# Fitting a minibinder to the RNase III domain of Dicer-like protein 1

This site on the RNase III domain of *Neosartorya fischeri* Dicer-like protein 1 poses a problem of mixed chemistry: its helices present leucines and aromatic rings alongside acidic and basic side chains. A binder must cover the oily surface while accommodating the charges. All structures and binding outcomes here are computed, and none has been tested experimentally.

Target sequence: ARHVEEELGYHFTYPRLLASAITHPSLPSTWGYRVPCYQRLEFLGDSLLDMVCVEDLFRRFPDRDPQWLTEHKMAMVSNKFLGALSVKLGFHRRIMAFSNPLQAQITHYVEEIESAQAESRGAVDYWVVAKDPPKCLPDMVEAYLGAIFVDSK

Starting minibinder, 66 residues: GLTPAQRLRKRPSIVAGTILYFRMFMMPPDEAERVAREMIEEAADEPALQEGYEQALRNFRRFRRR

Each mutant is made from and compared with the running best, initially the starting design.

## M26N

How does M26N look for binding?

Result: Poor; predicted binding deteriorates sharply. Binder Met26, in helix 1, nestles among target Phe81, Ala84, Leu85, Lys88, Tyr126 and Trp127. With asparagine, the binder cannot be placed reliably, probably because a short polar amide suits this largely hydrophobic pocket badly. Met26 stays.

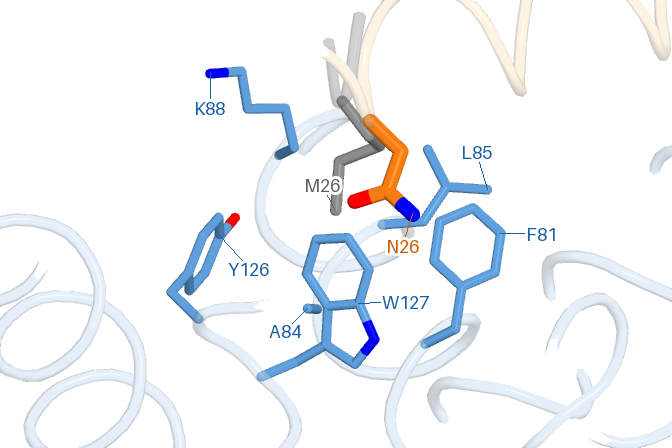
M26N, laid onto the earlier pose near target Phe81 and Trp127, with the old side chain gray, the new one orange and target residues blue. Each close-up shows one of several predicted models, with close polar atoms joined by dashes; the text goes by what most predictions agree on, which may be fewer bonds.

## F22A

How does the F22A mutant bind compared with the running best?

Result: It is predicted to bind far more weakly. Binder Phe22, in helix 1, rests against target Leu85, Leu89 and Tyr144. Alanine presumably leaves that surface uncovered, and no dependable binding arrangement emerges. The change is dropped.

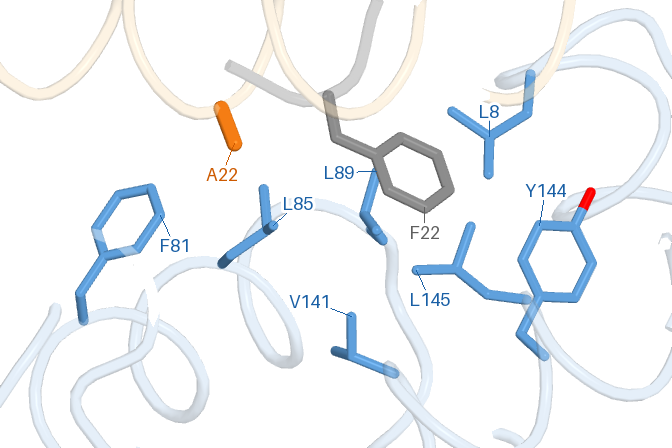
F22A with target Leu85, Leu89 and Tyr144.

## F22V

Imagine a binder differing from the running best only by F22V. How would its affinity compare?

Result: Much lower predicted affinity. The binder's placement is again uncertain. Valine is hydrophobic but short, suggesting that reaching target Leu85, Leu89 and Tyr144 takes the ring's size or shape. Phe22 stays.

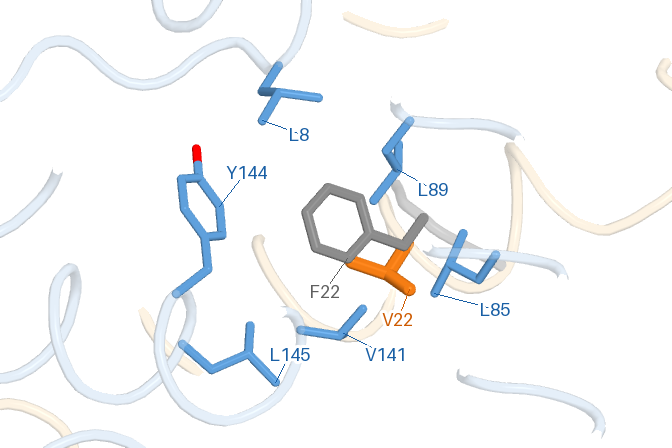
F22V, laid onto the earlier pose near target Leu85, Leu89 and Tyr144.

## K10R

Does the K10R mutant bind more tightly than the running best?

Result: Yes, far more tightly in the prediction. Binder Lys10, in helix 1, has no consistent partner, and arginine only grazes target Lys153. Elsewhere, binder Arg11, Phe22 and Met39 gain contacts with target Ser152, Leu8 and Asp56 respectively, while binder Phe25 leaves target Leu89. The direct contact explains little, so the gain may reflect a resettled interface. K10R is carried forward.

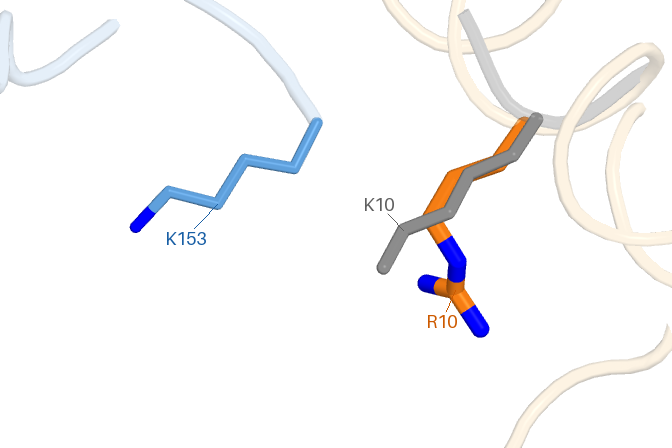
K10R with target Lys153.

## M26W and D45Q

How do M26W and D45Q together look for binding?

Result: Poor; modelled binding falls steeply. Before, binder Met26 fills its pocket and loop residue Asp45 forms a salt bridge with target Arg59; afterwards, no trustworthy complex emerges. Tryptophan may be too bulky and glutamine lacks the charge, but their effects cannot be separated. Both are dropped.

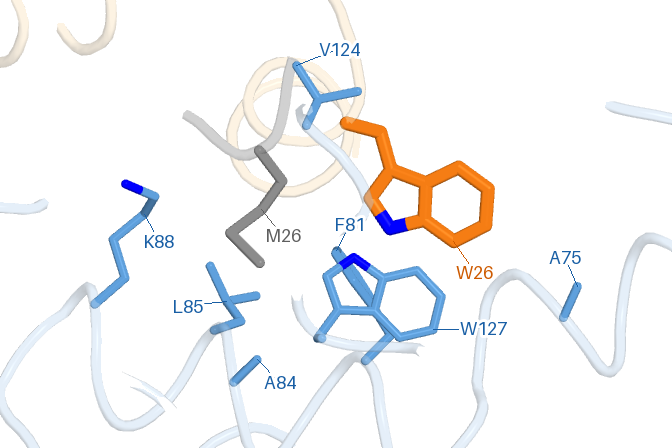
M26W with target Phe81, Leu85, Lys88 and Trp127.

## D45I and N59R

How does the mutant with D45I and N59R bind compared with the running best?

Result: It is expected to bind much more weakly. Isoleucine loses the salt bridge to target Arg59, and binder Glu42 loses its backbone hydrogen bond to that residue. In binder helix 3, the new arginine lies against target Gly9, which asparagine only brushed. The lost charge pair is a plausible cause, though neither change is isolated. Neither is kept.

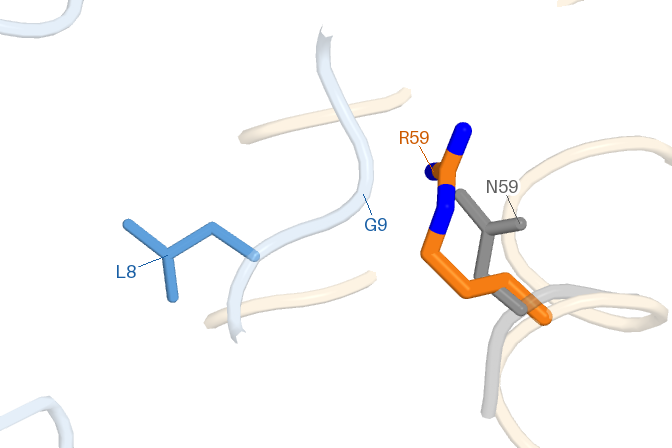
N59R with target Leu8 and Gly9.

## N59Q

If only N59Q is changed, how does affinity compare?

Result: Predicted affinity is lower. The longer amide makes fuller contact with target Gly9, but among other shifts, binder Arg11 stops packing against target Ser152 and binder Phe22 leaves target Leu8. Extra length here may disturb the fit elsewhere. Asn59 stays.

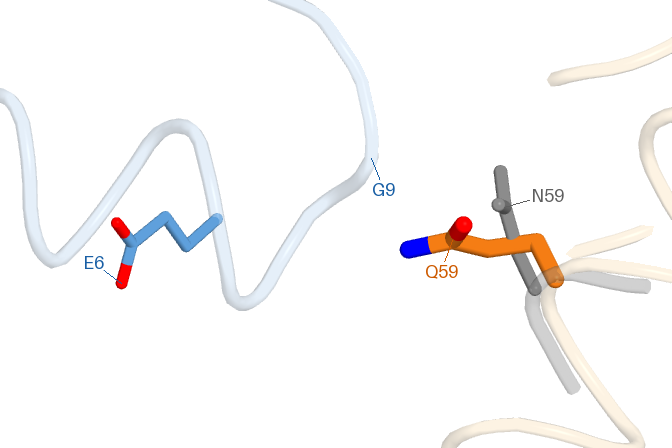
N59Q with target Glu6 and Gly9.

## F63S

Does the F63S mutant bind more tightly than the running best?

Result: No, about as tightly in the model. Binder Phe63, in helix 3, leans on target Glu7, whereas serine makes no lasting contact. That packing apparently contributes little. The running best keeps Phe63.

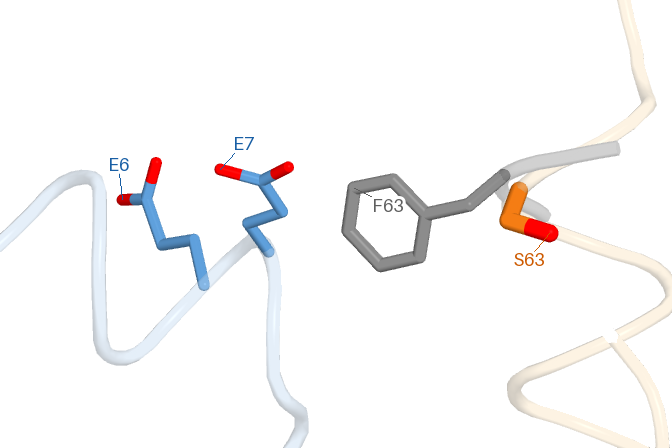
F63S with target Glu6 and Glu7.

## R23L

How does R23L look for binding?

Result: Poor; predicted binding weakens greatly. Binder Arg23, in helix 1, forms a salt bridge with target Asp56 and touches target Met76 and Phe81. Leucine retains only Phe81. The lost interactions seem to outweigh any relief from removing a positive charge near target Arg60. Arg23 stays.

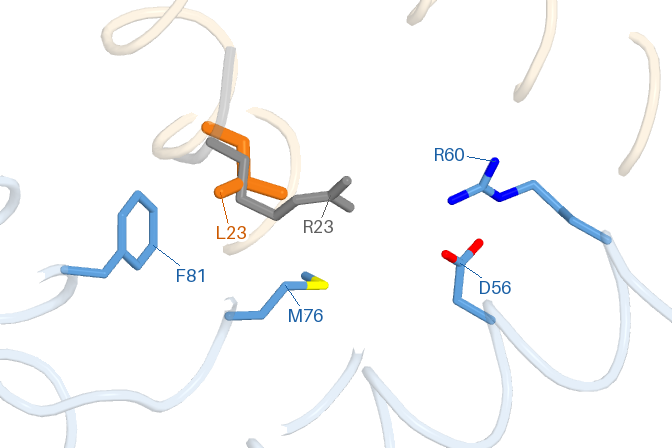
R23L with target Asp56, Arg60, Met76 and Phe81.

## A16L

How does the A16L mutant bind compared with the running best?

Result: Far more weakly, by prediction. Both side chains meet target Val52 from helix 1, but with leucine, binder Pro12, Phe22 and Met39 lose contact with target Phe149, Leu8 and Asp56 respectively. Added bulk probably props the helix away from the target. Ala16 stays.

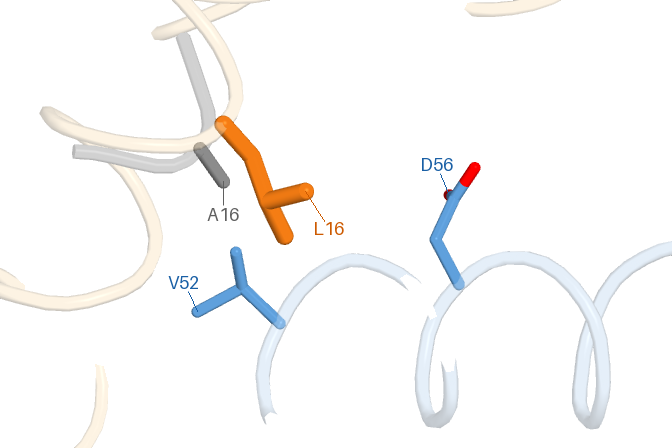
A16L with target Val52 and Asp56.

## L49Y

Suppose the binder differs only by L49Y. How would its affinity compare?

Result: Computed affinity is much lower. Binder Leu49, in helix 3, sits against target Arg59, while tyrosine contacts target Glu55 instead. The larger ring may fit poorly beside the arginine, though this swap hardly explains so large a loss. Leucine stays.

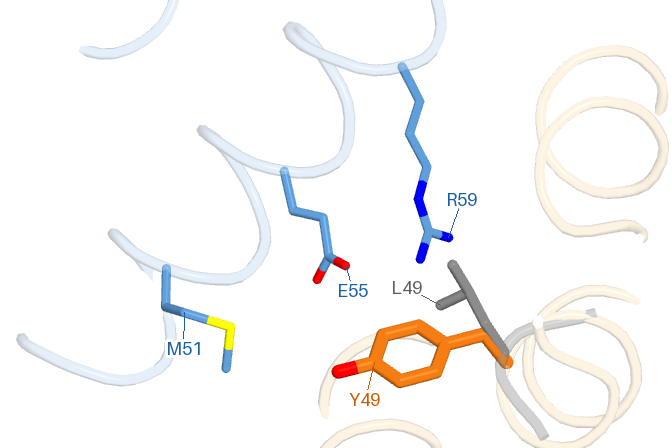
L49Y with target Met51, Glu55 and Arg59.

## R11A

Does the R11A mutant bind more tightly than the running best?

Result: No, it is predicted to bind less tightly. Binder Arg11, in helix 1, hydrogen-bonds to the backbone of target Phe149 and Ser152. Alanine still touches both residues and target Lys153 but loses the hydrogen bonds, which likely accounts for the decline. Arg11 stays.

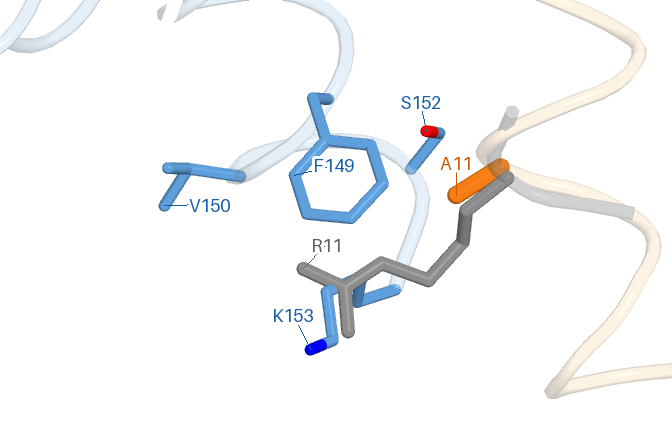
R11A with target Phe149, Ser152 and Lys153.

## T18G

How does T18G look for binding?

Result: Poor; expected binding drops heavily. Binder Thr18 fits against target Leu145 and Ile148, and with glycine the binder finds no convincing position. Glycine removes the side chain and may also loosen helix 1. Thr18 stays.

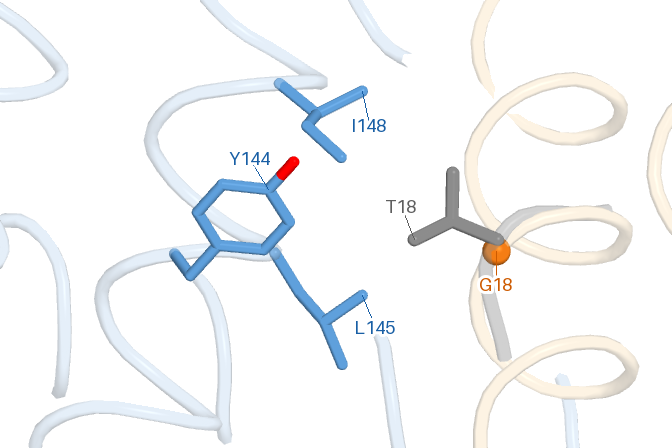
T18G with target Tyr144, Leu145 and Ile148.

## F25K

How does the F25K mutant bind compared with the running best?

Result: It binds more tightly in the prediction. Binder Phe25, in helix 1, only skims target Lys88. Lysine lies against target Leu89, although binder Phe22 loses target Leu8. Lysine's flexible carbon chain can plausibly pack while its charged tip remains in water. F25K is carried forward.

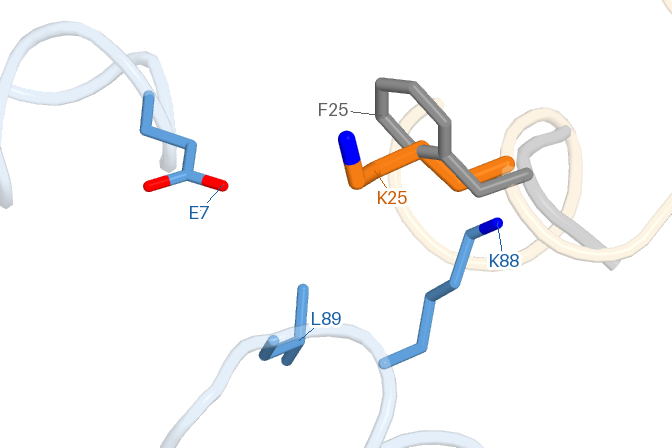
F25K with target Glu7, Lys88 and Leu89.

## I19F and F63W

Imagine adding I19F and F63W to the running best. How would affinity compare?

Result: Higher predicted affinity. Binder Ile19, in helix 1, touches target Leu49, Val52 and Leu145; phenylalanine trades Val52 for target Cys53, Phe81 and Leu82. Binder position 63 moves from target Glu6, its partner in the running best, to Lys88. Binder Lys25 also shifts from target Leu89 to Lys88 and hydrogen-bonds to the backbone of target Glu7. Fuller packing may help, but neither change can take sole credit. Both are carried forward.

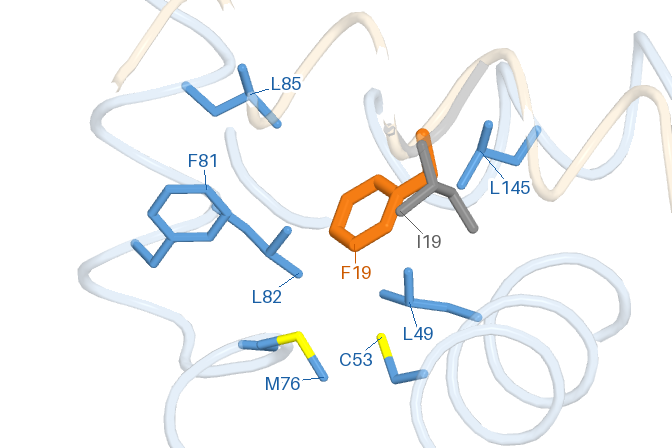
I19F with target Leu49, Cys53, Phe81, Leu82 and Leu145.

## F19L

Does the F19L mutant bind more tightly than the running best?

Result: No, modelled binding is roughly unchanged. Of the ring's partners, leucine keeps only target Leu49, while binder Asn59 gains a hydrogen bond to the backbone of target Gly9. An aromatic ring thus appears optional here. The running best keeps Phe19.

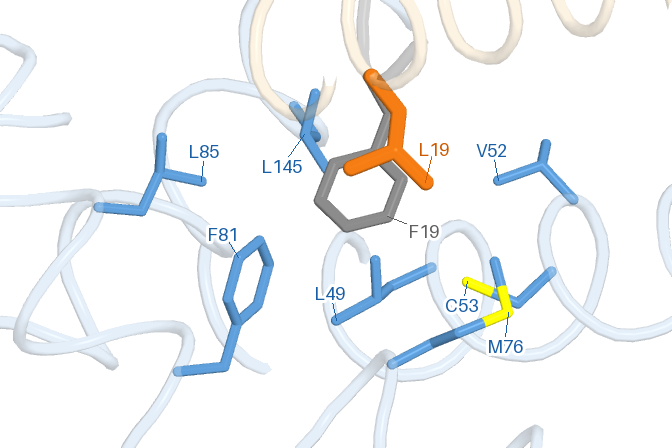
F19L with target Leu49, Cys53, Phe81 and Leu145.

## P12L

How does P12L look for binding?

Result: Promising; predicted binding improves. Both proline and leucine contact target Phe149. Nearby, binder Arg7, Leu8 and Val15 gain contacts with target Lys153, Phe149 and Val52 respectively. Binder Glu46 loses its salt bridge with target Arg59 but also escapes the like charge of target Glu55. Replacing proline may let helix 1 settle more evenly. P12L is carried forward.

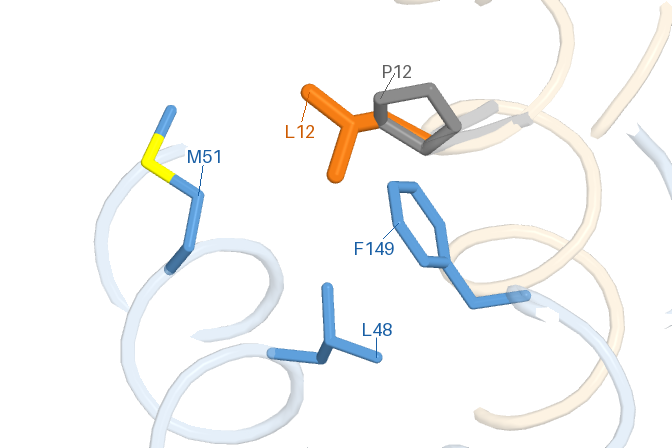
P12L with target Leu48, Met51 and Phe149.

## The overall best design

The best design combines K10R, P12L, I19F, F25K and F63W. Its interface is modelled with confidence, and it is predicted to bind far better than the start.

Sequence: GLTPAQRLRRRLSIVAGTFLYFRMKMMPPDEAERVAREMIEEAADEPALQEGYEQALRNFRRWRRR

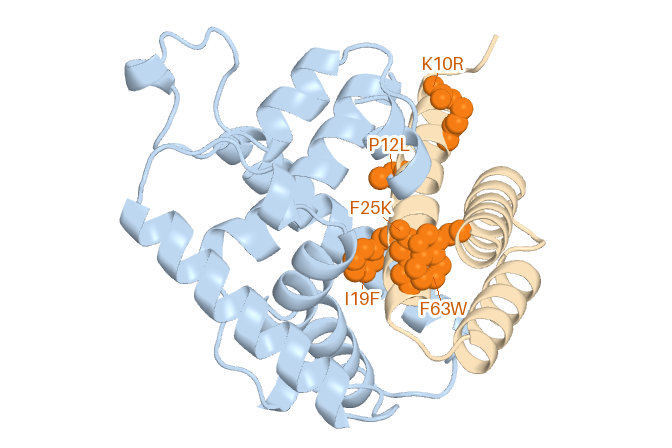
The whole final complex, with the target pale blue, the binder pale orange and side chains that differ from the start as orange spheres.

## What this target wants from a binder

The predictions favor an interface carried by binder helix 1: methionine at 26 for the pocket around target Phe81 and Trp127, phenylalanine at 22 against target Leu85 and Tyr144, threonine at 18, and a small alanine at 16. Binder position 19 accepts phenylalanine or leucine, and position 12 prefers leucine to proline.

Around this core, they favor binder arginines at 10 and 11 near target residues 149 to 153, arginine at 23 facing target Asp56, and lysine at 25. Target Arg59 appears well served by binder Leu49 and probably Asp45, although the latter changes only in double mutants.

The predictions argue against shrinking binder positions 18 or 22, placing a short polar group at 26, enlarging 16, 49 or 59, and giving up the polar bonds of Arg11 and Arg23.